# Nanobody edits against ribonuclease P protein component

Target, ribonuclease P protein component: MRRSLRLQGKKNFSRVYKEGSVVRSDYVVVYFLPASEQRVAVVVSKRFGNAVRRNRIRRLLLEAWQENHDHLPSGYYIILPRSSLLSVEENVWRSKVKELFHEWQWASGKNSPHCSAVL

Starting nanobody, numbered sequentially along the chain: EVQLVESGGGLVQPGGSLRLSCAASGFTVSDYSIAWFRQAPGKEREGVSGIKISDNIEYYADSVKGRFTISSDNAKNTVYLQMNSLRPEDTAVYYCARGGERGRFYTGQEGMAYWGKGTLVTVSS

The predicted pose of the binder on its target:
Amino acid sequence: MRRSLRLQGKKNFSRVYKEGSVVRSDYVVVYFLPASEQRVAVVVSKRFGNAVRRNRIRRLLLEAWQENHDHLPSGYYIILPRSSLLSVEENVWRSKVKELFHEWQWASGKNSPHCSAVL
Amino acid sequence: EVQLVESGGGLVQPGGSLRLSCAASGFTVSDYSIAWFRQAPGKEREGVSGIKISDNIEYYADSVKGRFTISSDNAKNTVYLQMNSLRPEDTAVYYCARGGERGRFYTGQEGMAYWGKGTLVTVSS
């Protein structure tokens, strides 16, 4: 993953949580704040397991986002797994998260929530 | 013919609740992205919440997240917006809209192909 795509800084995280819109799906919640840069972070709480498990979940969620990022709207993304992710096989939630970003990328072409939409 | 009919608007005090309904005909709500927009006097129309039923995706704007809940009843071909903890700044005409393509997730008004006529919500003491 490109180093320039990581969301950094307490102020940026706080802004995204406070001012961003939210998308809820089966296995993730995504906060999104329109901006001229495209940045991403994944936040995995301790309830998802030990450091090894949390790091794996983080890597796989970043991968799903990164596969689609060229077509996603510009802005700041914070991706959080939901508890339901723990109730299914890894390939099931990975597939569904990839679908979310693929469909979002399709829906957000000329109709991007940050560029043209009134939000 | 595709139609969207909003209902449930009215006058409510700050802190109160309302539930809006969007009754759809001419298509199946689970096949499309359905969203609520609102327009206050003198302001541009803005997105409020949306749902893509087939993929179990919900969207909420920053101004309403935590207070509003979108849902559906597929048997009635109807989408709902439950509005809690209402504030005077929620006063607006609320519109229901359907996305253009089957199975796509839209949050912006540019992606909406069909619009209802709206229902007025007034939050005032």

All structures and binding changes here are computed predictions, with nothing measured at the bench.

## Design 1: D to I at position 55, F to V at 105, E to L at 110

Binder D55 in CDR2 sits near the like-charged target residues E99 and E103. In CDR3, F105 rests against target V23, while E110 has no stable partner.

Predicted binding under these edits is severely impaired, so the starting sequence stays. No reliable placement emerges, leaving no contacts to explain which edit matters.

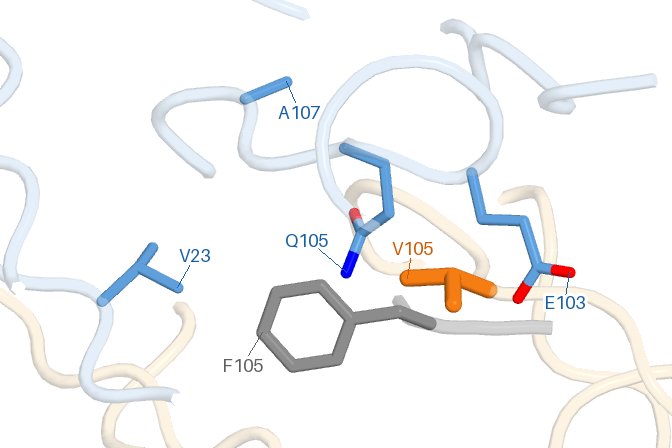
F to V at position 105, with the old side chain gray, the new one orange, and target V23, E103, Q105 and A107 blue. Each close-up shows one of several predicted models, with close polar atoms joined by dashes; a bond that most other predictions lack is treated as absent in the text.

## Design 2: G to E at position 103, F to N at 105, Y to E at 106

In the binder's CDR3, G103 grazes target E103, F105 meets target V23, and Y106 makes no lasting contact.

Once these edits are in, affinity is expected to be lower, and they are dropped. The binder shifts: its new E103 finds no partner, while N105 and E106 only brush target Q105. Lost packing against target V23 and D26 may contribute.

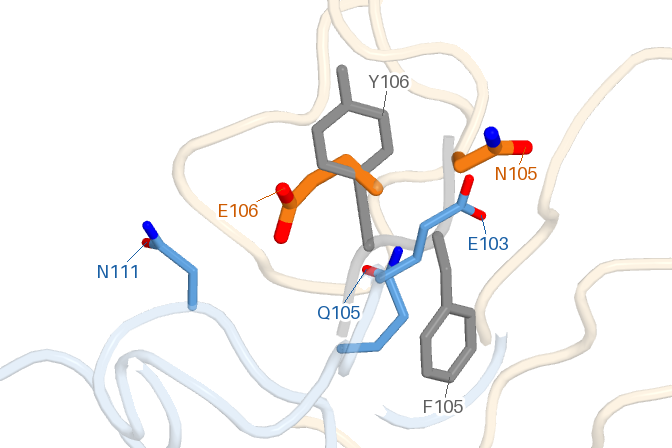
F to N at position 105 and Y to E at 106, overlaid in the new pose, with target E103, Q105 and N111.

## Design 3: A to D at position 113

Binder A113 lies in CDR3, without a persistent target contact.

I'd call this edit a predicted winner for binding, and it gives the best design so far. D113 has no steady partner either, so the contacts do not explain the gain.

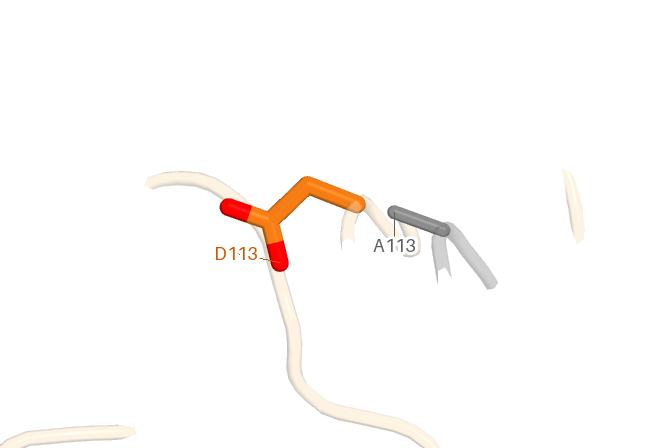
A to D at position 113, with no target residue near enough to draw.

## Design 4: D to F at position 55, F to R at 105, Y to I at 106

Binder D55 faces target E99 and E103. Binder F105 now only skims target E103 and A107, and binder Y106 skims target W106 and A107.

Modelled binding under these edits is improved, and all three carry forward. In a shifted pose, binder F55 lies against target E99 and E103, and binder R105 grazes target Q105. Binder I106 contacts target W106 and L119 and forms a backbone hydrogen bond with target A107. Binder K52 gains a salt bridge and a hydrogen bond to target E103. Phenylalanine plausibly replaces charge repulsion with packing along the glutamates' carbon chains, though its contribution is not isolated.

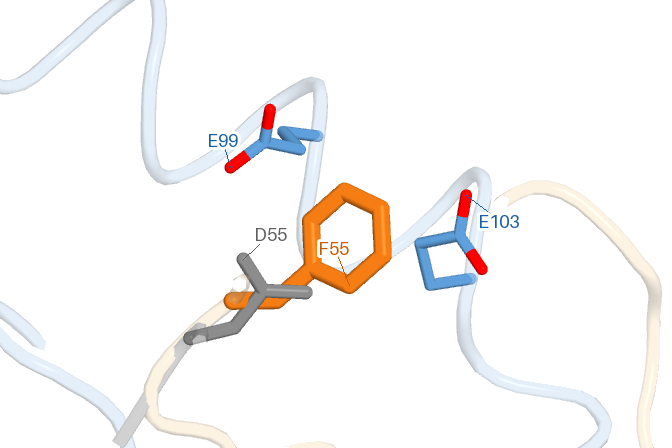
D to F at position 55, with target E99 and E103.

## Design 5: K to E at position 52, F to L at 55, G to A at 108

In CDR2, K52 pairs with target E103, and F55 covers target E99 and E103. In CDR3, G108 lightly meets target W106, A107 and S108.

With these edits, predicted affinity is far lower, and none is kept. The binder docks differently, with E52 and L55 both at target Y17 and Y31, and L55 also reaching target V43 and L80. Reversing the lysine's charge probably disfavors the original acidic site.

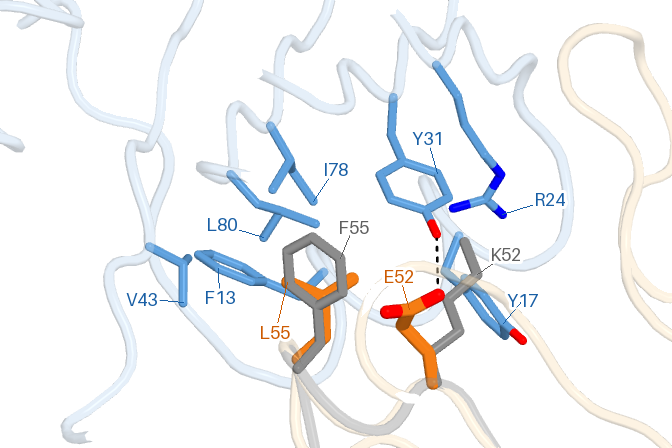
K to E at position 52 and F to L at 55, overlaid in the new pose, with target residues including Y17, Y31, V43 and L80.

## Design 6: G to I at position 103, I to Q at 106, Q to K at 109

Binder G103 and Q109 lack steady partners, while binder I106 engages target W106, A107 and L119.

I'd call this set neutral for predicted binding, and the best design so far stands. Binder I103 and K109 remain unengaged, and Q106 only brushes target E103 and Q105. As the pose shifts, binder R104 gains a salt bridge to target E99, perhaps offsetting the lost packing.

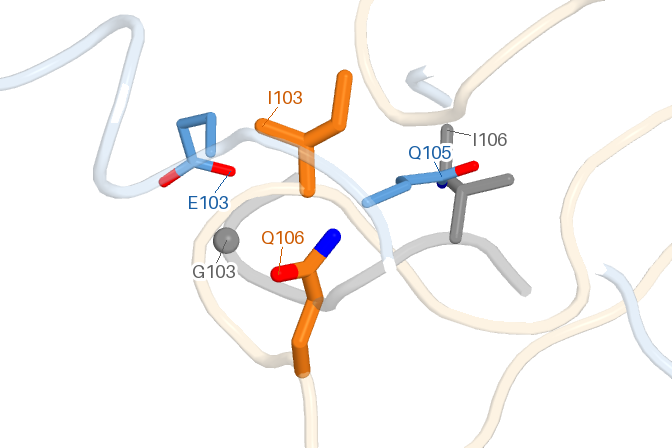
G to I at position 103 and I to Q at 106, overlaid in the new pose, with target E103 and Q105.

## Design 7: R to I at position 104, G to A at 108, E to R at 110

These CDR3 residues make only glancing contacts: R104 with target E103, G108 with target W106 through S108, and E110 with target K110.

Computed binding under these edits is greatly impaired, so they are discarded. Binder I104 lies against target E103 and W104, bonding backbone to backbone with the former. Binder A108 has no stable contact, and R110 skims target C115 through A117. The accompanying shift breaks binder K52's salt bridge and hydrogen bond to target E103, which may outweigh the new packing.

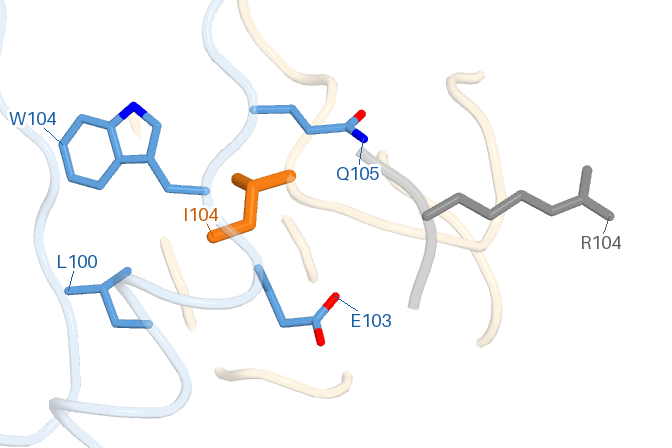
R to I at position 104, overlaid in the new pose, with target L100, E103, W104 and Q105.

## Design 8: T to N at position 107

Binder T107 in CDR3 shares a backbone hydrogen bond with target W106 and rests against target S108 and G109.

Once this edit is in, affinity is expected to be about unchanged, and it is not adopted. Binder N107 merely grazes target Q105, while binder Y59 trades target A117 for W106. That rearrangement may compensate for the lost bond.

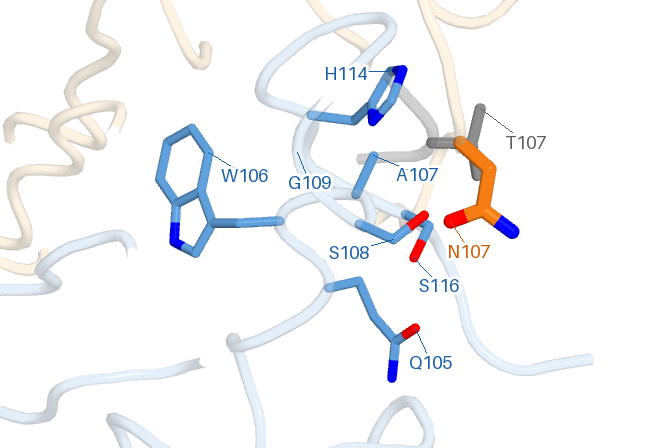
T to N at position 107, with target residues including Q105 through G109.

## Design 9: G to S at position 103, T to N at 107, G to T at 108

Binder G103 has no regular partner, T107 engages target W106, S108 and G109, and binder G108 skims target W106 through S108.

I'd call this combination a winner for modelled binding, and it becomes the best design so far. Binder S103 makes a backbone hydrogen bond to target Q105. Binder N107 nestles against target W106 and A107, bonding to the latter's backbone, while binder T108 brushes that alanine. In the shifted pose, binder S33 and K52 also reach target Q105.

Replacing two flexible glycines may steady the loop. Since asparagine alone is neutral, the gain appears to need at least one of its companions.

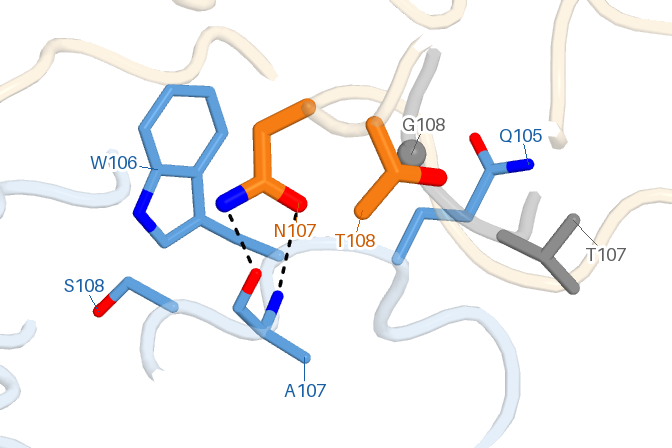
T to N at position 107 and G to T at 108, overlaid in the new pose, with target Q105 through S108.

## Design 10: S to G at position 33, N to D at 56, S to T at 103

Binder S33 in CDR1 and S103 in CDR3 both hydrogen-bond to target Q105. N56 in CDR2 touches and hydrogen-bonds to target D26.

Predicted binding under these edits is sharply impaired, and they are set aside. There is no dependable pose to inspect. Placing an aspartate beside target D26 could cause repulsion, and glycine removes the binder's S33 hydroxyl, but neither effect is isolated.

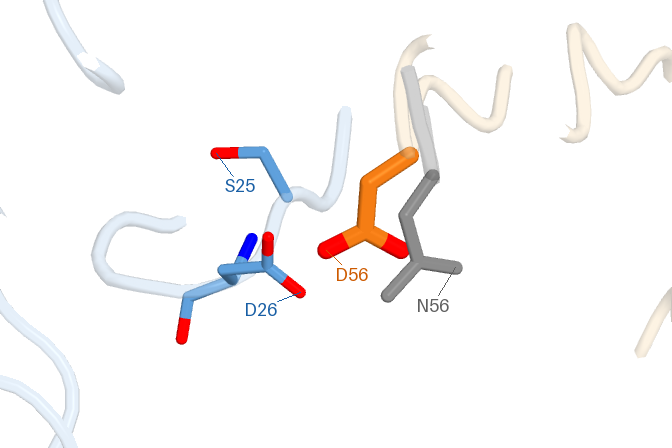
N to D at position 56, overlaid on the earlier pose, with target S25 and D26.

## Design 11: I to Y at position 57, Y to M at 59, R to N at 104

In CDR2, I57 contacts target L100, while Y59 lies against target V23, Q105 and W106 and hydrogen-bonds to the target backbone at E103 and Q105. Binder R104 grazes target H102, W104 and Q105.

With these edits, computed affinity is much lower, and the best design so far stays. The binder's placement is uncertain. Tyrosine may crowd target L100, and methionine lacks the ring and hydroxyl that binder Y59 offers.

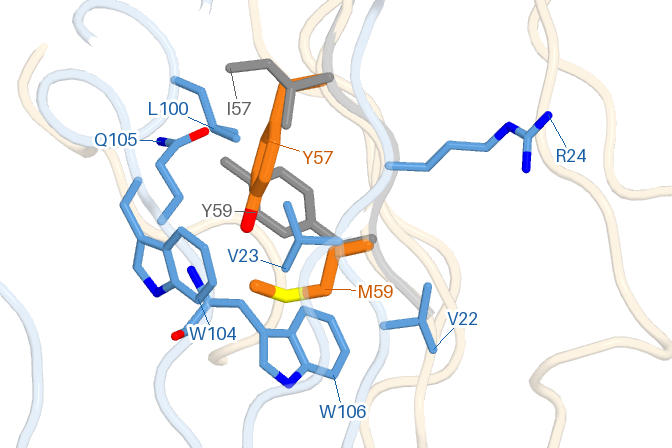
I to Y at position 57 and Y to M at 59, overlaid on the earlier pose, with target residues including V23, L100, Q105 and W106.

## Design 12: F to L at position 55, I to L at 57, R to S at 104

Binder F55 covers target E99 and E103, binder I57 meets target L100, and binder R104 makes only light contacts.

I'd call this set a heavy loser for predicted binding, and it goes no further. No convincing pose forms. Both leucines preserve hydrophobicity, so side-chain shape may matter, although losing arginine's charge near an acidic surface could also be responsible.

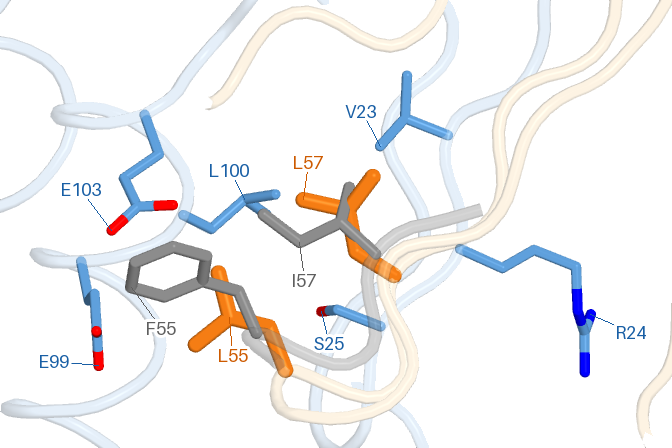
F to L at position 55 and I to L at 57, with target residues including E99, L100 and E103.

## Design 13: E to S at position 58, R to H at 104, N to Y at 107

E58 in CDR2 pairs its backbone with that of target R24. Binder R104 touches the target lightly, and binder N107 fits against target W106 and A107.

Modelled binding under these edits is severely impaired, so none is retained. Without a trustworthy pose, the cause is unclear. Serine can make the same backbone bond in principle, whereas tyrosine may be too bulky for the asparagine's place.

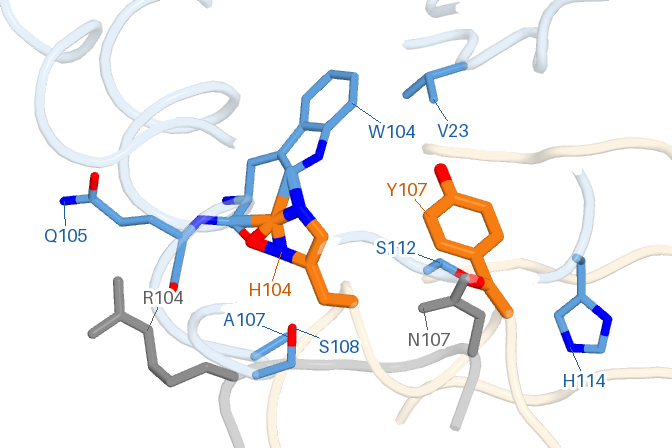
R to H at position 104 and N to Y at 107, with target residues including W104, Q105, A107 and S108.

## Design 14: N to Q at position 107

Binder N107 contacts target W106 and A107 and hydrogen-bonds to the alanine's backbone.

Once glutamine is in, affinity is predicted to be lower, so asparagine stays. Binder Q107 keeps target W106 but loses A107, and the shifted binder also loses its S33 bond to target Q105. One extra methylene probably carries the amide out of bonding position.

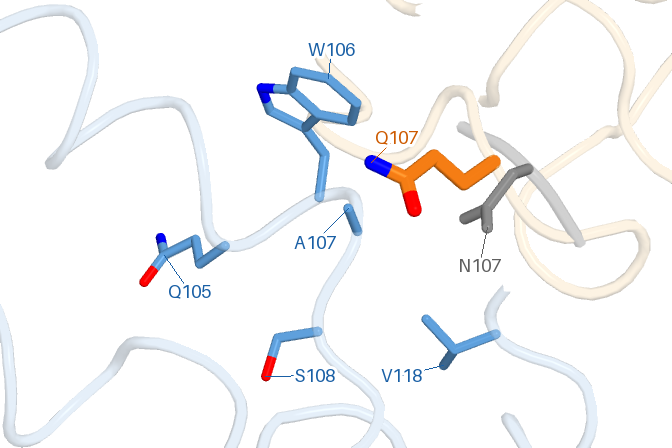
N to Q at position 107, with target Q105 through S108 and V118.

## Design 15: S to I at position 33

Binder S33 hydrogen-bonds to target Q105.

I'd call this edit a major loser for computed binding, and serine stays. Binder I33 presses against target Q105 and W106 without that bond. The pose shifts, and binder K52 loses target Q105, while binder Y59 loses target V23 and its bond to target E103. A new salt bridge from binder E58 to target R24 does not compensate. The branched, nonpolar side chain likely disrupts a close-fitting polar network.

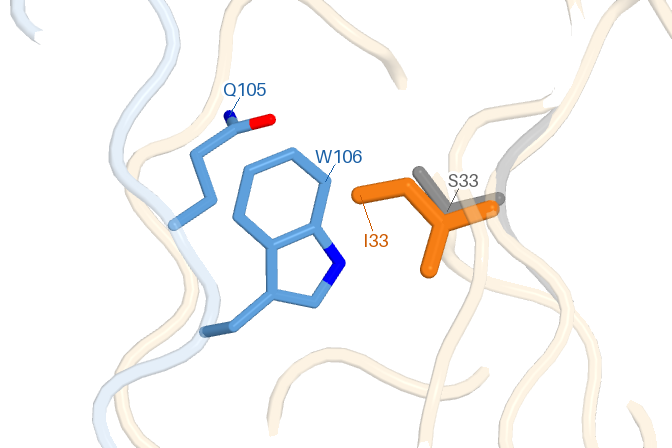
S to I at position 33, with target Q105 and W106.

## Design 16: I to T at position 57, E to N at 58, Y to R at 59

Binder I57 meets target L100, and binder E58 pairs with the backbone of target R24. Binder Y59 bridges target V23 and the loop at Q105 and W106.

Predicted binding under these edits is greatly impaired, and they are dropped. No reliable pose remains. More polar residues at positions 57 and 59 plausibly weaken CDR2's packing, though the three effects cannot be separated.

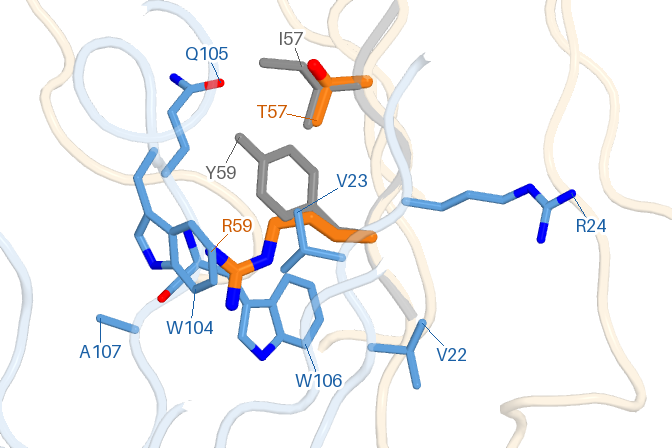
I to T at position 57 and Y to R at 59, overlaid on the earlier pose, with target V22 through R24 and W104 through A107.

## The overall best design

Design 9, which includes the edits of designs 3 and 4, is best overall. Its interface is confidently modelled, and its predicted binding is far better than the start's.

Final sequence: EVQLVESGGGLVQPGGSLRLSCAASGFTVSDYSIAWFRQAPGKEREGVSGIKISFNIEYYADSVKGRFTISSDNAKNTVYLQMNSLRPEDTAVYYCARGGERSRRINTQEGMDYWGKGTLVTVSS

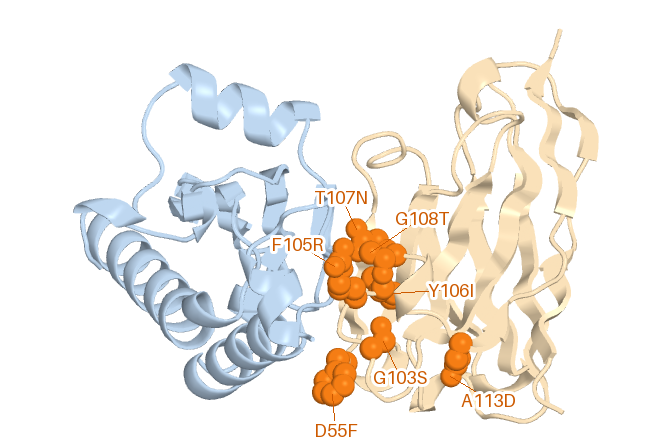
The whole complex, with the target pale blue, the binder pale orange and side chains that differ from the start as orange spheres.

## What this target wants from a binder

The predictions favor a binder that pairs with the target's strand, using the backbones of E58 and Y60 against target R24 and V22. Nearby, framework D62 meets target E19, and framework K65 bonds to the target backbone at Y17, K18 and G20.

At the target's acidic helix, they favor positive K52, aromatic F55 and hydrophobic I57 on the binder. Its neutral N56 suits target D26, and its Y59 supplies both packing and hydrogen bonds. These preferences come from grouped edits, so each is tentative.

At the target's Q105 to A107 loop, single edits support a small polar serine at binder position 33 and asparagine over glutamine at 107. Binder S103 and I106 add backbone bonds, R105 and T108 accompany them in favorable groups, and D113 helps without an evident contact.

The predictions argue against acidic residues facing target D26, E99 or E103, nonpolar bulk at binder position 33, and new packing that costs established polar bonds.